Engineer: How does a binder cover a patch of aromatic and aliphatic side chains while satisfying the polar groups around it? That is the problem posed by this site on a bacterial GIY-YIG domain-containing protein.

The target sequence is: MQNKGFVYILRSLKNNKFYIGSSSNLVTRFRQHQLGYVKATRYIRPLKLELFQEYSDINLARAIEQKLKKLKRKDYVENIIRDGSIAMGP

The starting nanobody is: EVQVVESGGGLVQPGGSLRLSCAASGFSFATDIWFLGWYRQAPGNQHERVAIIVDDGTTSYPDSVKGRFTISRDNAKNTGYLQMNSLKSEDTAVYYCATLILRRSDTAITYWGQGTQVTVSS

Modelled complex:
């Protein structure tokens, strides 16, 4: 069986921008972000977890993460958060 | 063994209210590191996130329920809640409670309840 994975979207309350990530251990990863251990988000804290979505394996989650990052469109991310789910496939 | 069990679903008229409960066992809201979420699935649709609460009290909602639904928890009862007000026919779905809990130093495990039916109809 494949290990489950998660895609997650954080919003910076400092500059209102989004950070998109994936992890097999979302609870630990989110804590790392909050504590400032993740360089990419360290200086844009505080962070709000806007959405996470579970996938049947981590490779699928990473593929979805990559697709979301390539869009580079804040409005697409806002629509996903508004809808409450990520509807795209790998 | 970690379990979450939903209750409180039922039939309600449009404009009405329901409170769903998510009774947790096998871990502690007071001392463990966790996320709690409510999700729903209507026939023919994918699961939709309805609410998230993290152990520090931070919450998040999609626009479709914001202002109408409130997630909360009672650490003493080890129970999460979803208060649903101003219910609409579009809210008809099976509602699931799910929790993510840190297990062993590097693993989070998702636990899902069985689901509870909410039907909003006149």

Analyst: Every structure and binding effect here is inferred by computation rather than measured. Numbering runs sequentially along each chain, without an antibody scheme, and substitutions are always in the binder.

Engineer: In CDR3, D106 hydrogen-bonds through its backbone to target N25, and A108 rests against that same residue. Does D106H+A108V cost us anything in binding?

Analyst: No cost; predicted binding holds, and the starting design remains the current lead. H106 keeps the backbone bond, which plausibly needs no particular side chain. V108 adds contact with target F6 without evident benefit.

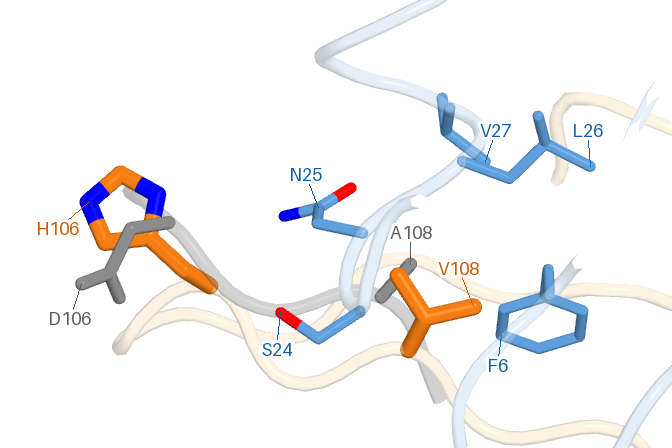
D106H+A108V near target F6 and N25, with old side chains gray, new ones orange and target residues blue. Only one of the repeated predictions is pictured each time, with dashes for its possible hydrogen bonds; some don't hold up in repeat predictions, and the text doesn't count them.

Engineer: L100 sits among target F6, L26, V27 and F52, while D106 bonds to target N25 and T110 to target E54. In what direction, if any, would L100F+D106L+T110D move binding?

Analyst: Sharply downward, by prediction. No reliable pose emerges, so I can only suggest that phenylalanine crowds the patch or that aspartate repels target E54.

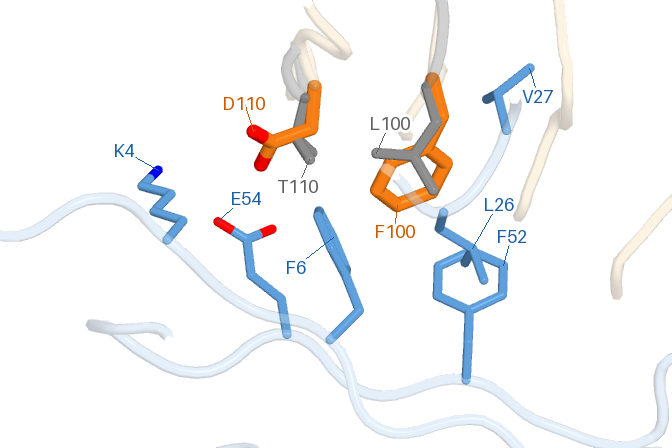
L100F+T110D overlaid on the starting pose, near target F6, F52 and E54.

Engineer: S60 in CDR2 hydrogen-bonds to both the backbone and side chain of target E50, and D106 bonds to target N25. Would S60D+D106K be expected to bind less well than the current lead?

Analyst: Yes, weaker binding is predicted. The candidate's placement is uncertain, but replacing a hydroxyl donor with a carboxylate beside a glutamate is a plausible penalty.

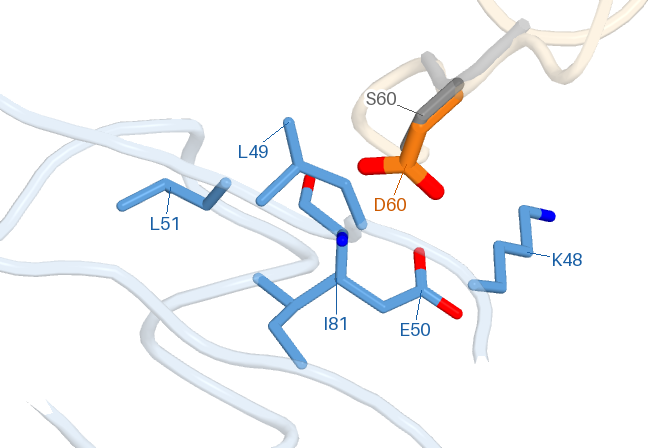
S60D overlaid on the starting pose, near target K48 and E50.

Engineer: Binder I52 touches target F52, and L102 touches target V27. Before I order I52R+L102K, does it hurt binding?

Analyst: Yes, predicted binding suffers badly, and the complex cannot be modelled with confidence. Putting positive charges against nonpolar surface may cost too much in lost hydration.

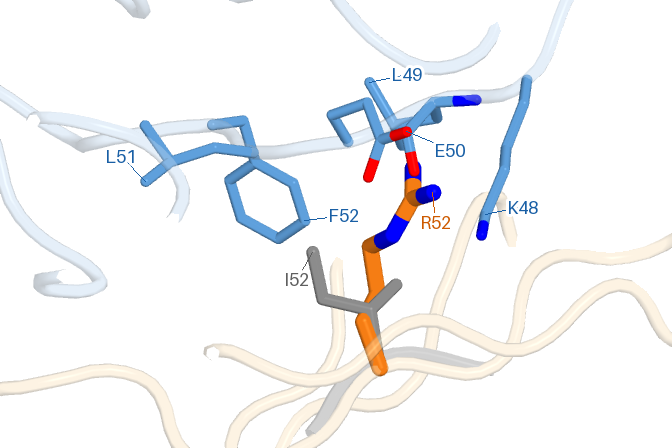
I52R overlaid on the starting pose, near target L49, E50 and F52.

Engineer: L102 leans on target V27, R104 has no stable partner, and T110 bonds to target E54. Would L102E+R104S+T110L make the binder better?

Analyst: Probably, yes, by a large predicted margin, so this becomes the current lead. E102 hydrogen-bonds to target N25 and T28 while still touching V27, and the backbones of S104 and S105 bond to target N25. L110 lies against target F6, F52 and E54. Polar groups seem to suit the rim and leucine the aromatics, though no substitution can take sole credit.

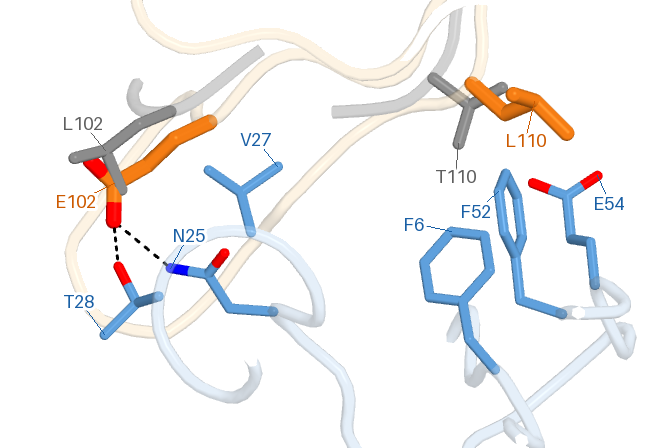
L102E+T110L with target F6, N25, T28, F52 and E54.

Engineer: The T59 backbone bonds to target K48, I101 has no lasting contact, and T107 grazes target S24 and N25. Suppose someone swaps in T59E+I101F+T107Y. Is that an upgrade?

Analyst: No, a large predicted downgrade. None of the new residues engages the target consistently, and binder F35 loses target F52. The missing contacts may contribute, but the responsible substitution is unclear.

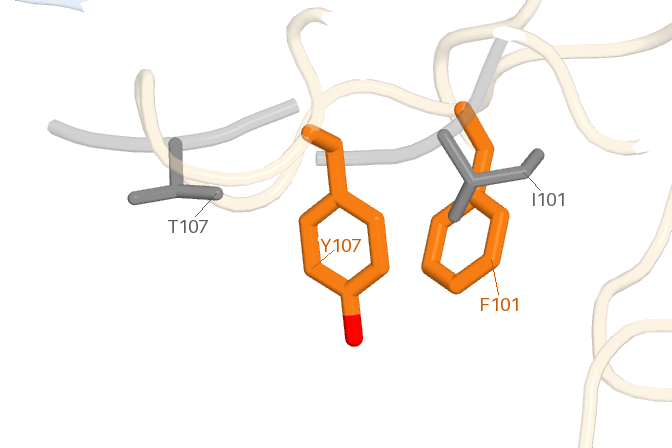
I101F+T107Y with the earlier binder overlaid on the new pose, and no target residue near enough to draw.

Engineer: Binder I52 now contacts target L49, and L110 covers target F6, F52 and E54. Does I52Y+L110D cost us anything?

Analyst: Yes, much of the predicted binding is lost. There is no dependable pose, but aspartate seems poorly matched to two aromatic rings and a glutamate, and tyrosine may be too bulky.

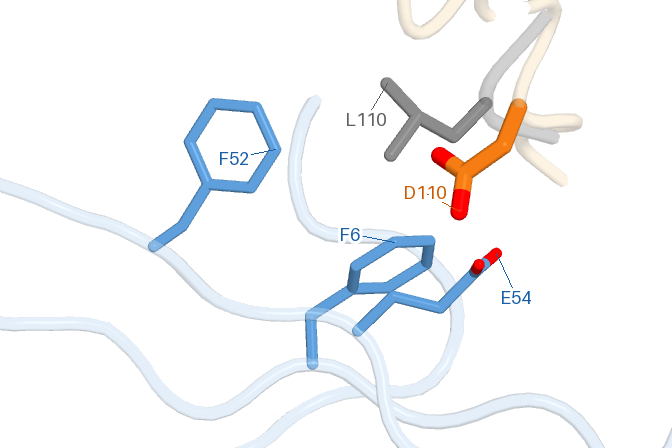
L110D overlaid on the current lead's pose, near target F6, F52 and E54.

Engineer: In CDR1, I33 touches target V27, and F35 spans target L26, V27, F30, L49 and F52. Which way, if any, would I33Q+F35I move binding?

Analyst: Upward in the predictions, making this the current lead. Q33 hydrogen-bonds to target R31 and rests against it. I35 keeps target L26, L49 and F52, while L110 loses target F6. The new bond or a less crowded center may outweigh the lost contacts.

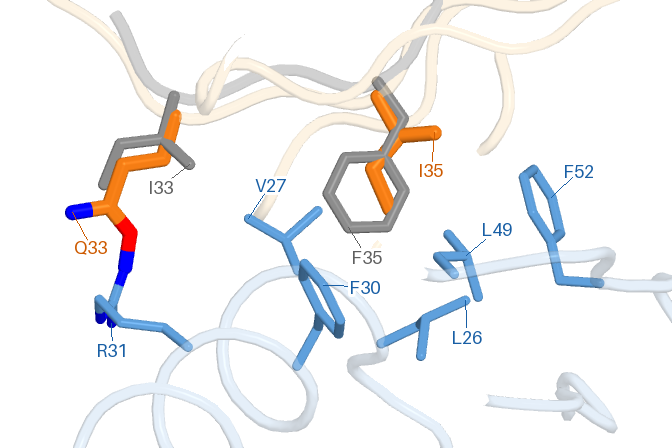
I33Q+F35I with target L26, R31, L49 and F52.

Engineer: I35 meets target L26, L49 and F52, and D56 hydrogen-bonds to target Q34. Is I35F+D56G expected to bind less well than the current lead?

Analyst: Yes, its predicted binding is weaker. F35 regains target V27 and F30, and E102 adds bonds to the target backbone. However, G56 loses target Q34, Q33 stops resting on target R31, and S104 loses its bond. Either the restored ring or the missing aspartate could be responsible.

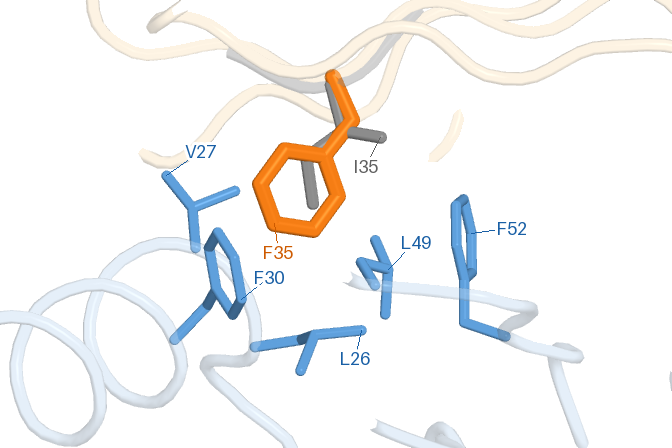
I35F with target L26, V27, F30, L49 and F52.

Engineer: I101 only brushes target V27, and L110 contacts target F52 and E54. Before I101V+L110V goes on the order sheet, does it hurt?

Analyst: Yes, computed binding suffers greatly. V101 still brushes target V27, and V110 trades target F52 for F6. Binder T59 and D63 lose backbone bonds, although D55 gains a salt bridge to target R31. Shorter side chains may seat the binder differently.

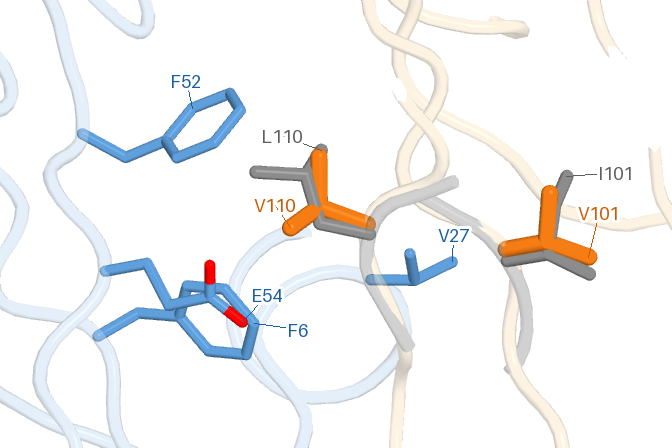
I101V+L110V with target F6, V27, F52 and E54.

Engineer: L100 still contacts target F6, L26, V27 and F52, and the D106 backbone now bonds to target S24. Would L100I+D106M improve the binder?

Analyst: Probably not; the prediction is far worse. I100 loses target L26, M106 merely skims target N25, and framework D63 separates from target R82, despite some gains elsewhere. Isoleucine branches nearer the backbone than leucine, so shape may matter here even at equal size.

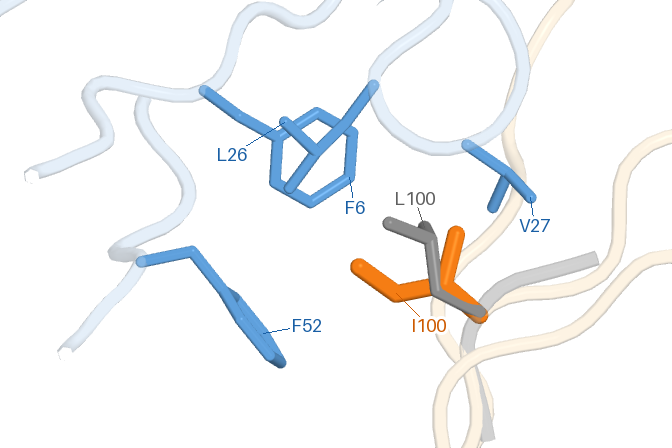
L100I with target F6, L26, V27 and F52.

Engineer: Binder I52 rests on target L49, and D106 has that backbone bond to target S24. Would swapping in I52H+D106R be an upgrade?

Analyst: No, more of a wash in predicted binding, so the current lead stays. H52 bonds to the backbone of target L49 and touches target L49 and E50, while R106 keeps its backbone bond. Bonds lost by framework Q46 and R49 may offset the gain.

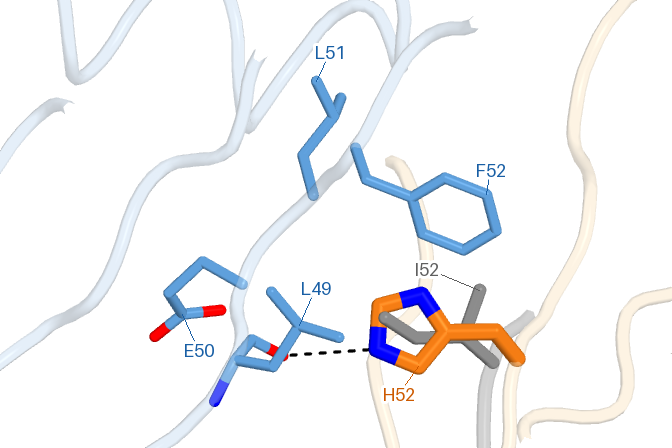
I52H with target L49, E50, L51 and F52.

Engineer: The T59 backbone bonds to target K48, and E102 bonds to target N25 and T28. Does T59I+E102Q cost us any binding?

Analyst: No, it gains predicted binding and becomes the current lead. Q102 keeps the same partners, I59 hardly reaches target K48, and I35 adds target V27, while Q46 and S60 each lose a bond. The contacts don't readily explain the gain; perhaps a neutral amide is easier to bury than a carboxylate.

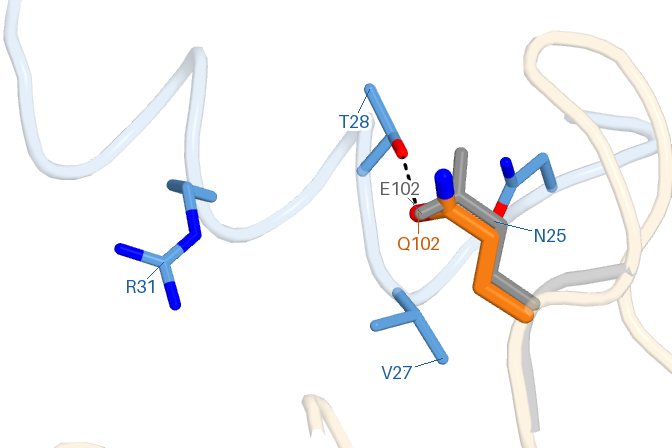
E102Q with target N25, V27, T28 and R31.

Engineer: Q33 lies against target R31, and S60 hydrogen-bonds to target E50. Where, if anywhere, would Q33I+S60D move binding?

Analyst: Steeply downward, by prediction, with no trustworthy pose. Both candidates carrying S60D fare worse, which fits repulsion from target E50, though neither isolates it.

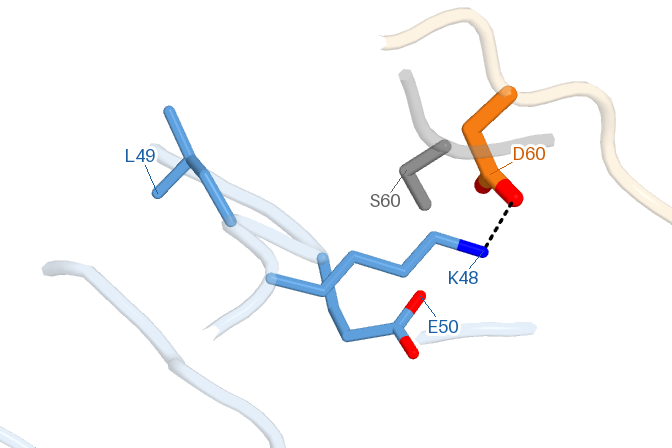
S60D with target K48, L49 and E50.

Engineer: T58 grazes target F30, Q34, L47 and K48. L100 sits on target F6, L26, V27 and F52, and the S105 backbone bonds to target N25. Would you expect T58V+L100F+S105T to bind less well?

Analyst: Yes, much weaker binding is predicted. V58 meets target K48, but F100 loses target F52, which binder I35 and Y39 pick up. Binder positions 104 to 106 all lose their backbone bonds, possibly because the larger ring displaces CDR3.

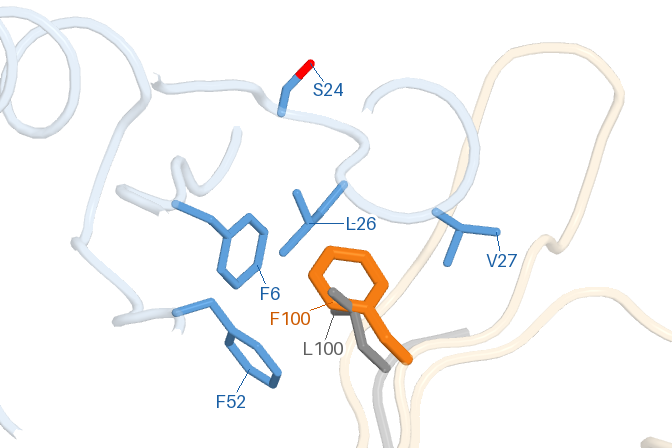
L100F with target F6, L26, V27 and F52.

Engineer: I35 contacts target L26, V27 and L49, D106 bonds to target S24, and T107 bonds to target N3. Would I35W+D106Y+T107H make a better binder?

Analyst: Probably not; it is predicted to be far worse. W35 adds target F30 and F52, and Y106 keeps its backbone bond, but H107 loses the bond to target N3. Binder I52 and V54 also lose nonpolar contacts, suggesting that tryptophan pushes CDR2 away.

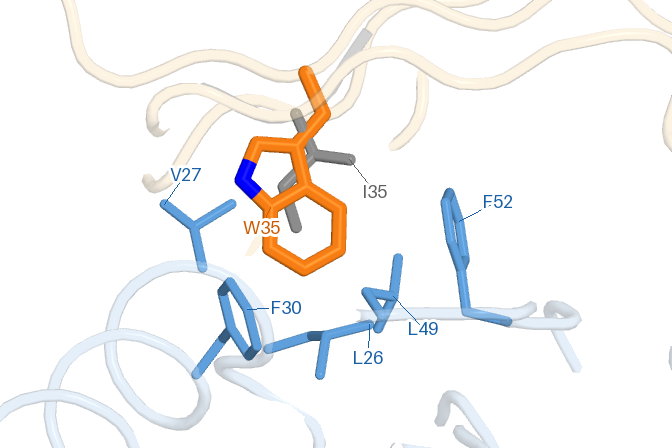
I35W with target L26, V27, F30, L49 and F52.

Engineer: Which design ranks highest overall?

Analyst: The one carrying I33Q+F35I+T59I+L102Q+R104S+T110L. It is predicted to bind far better than the start, with a confidently modelled interface.

Its sequence is: EVQVVESGGGLVQPGGSLRLSCAASGFSFATDQWILGWYRQAPGNQHERVAIIVDDGTISYPDSVKGRFTISRDNAKNTGYLQMNSLKSEDTAVYYCATLIQRSSDTAILYWGQGTQVTVSS

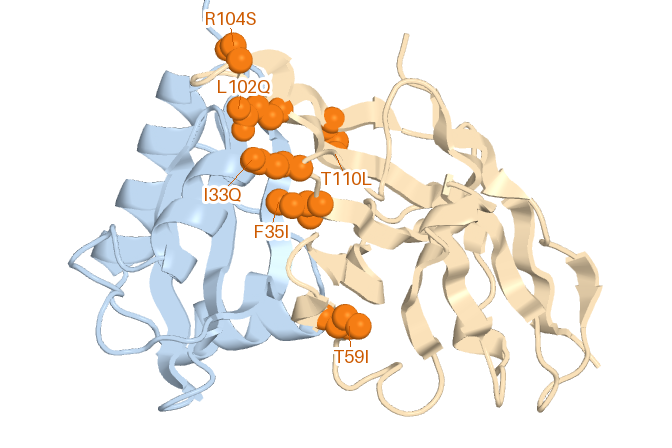
The final complex, with the target pale blue, the binder pale orange and side chains that differ from the start as orange spheres.

Engineer: What does this target want from a binder?

Analyst: The predictions favor medium-sized aliphatic side chains at the center: I35 against target L26, V27 and L49, L100 against target F6, L26, V27 and F52, and L110 beside target F52. Binder I52 and V54 extend that cover.

At the rim, they favor polar partners: Q102 for target N25 and T28, Q33 beside target R31, D56 for target Q34 and S60 for target E50. The CDR3 backbone holds target S24 and N25, and framework R49 forms a salt bridge with target E50. Binder position 106 appears to tolerate histidine or arginine.

They disfavor candidates with aspartate at binder positions 60 or 110, valine at 110, phenylalanine or isoleucine at 100, large rings at 35, or arginine or tyrosine at 52. Because the substitutions come in groups, each preference remains an inference.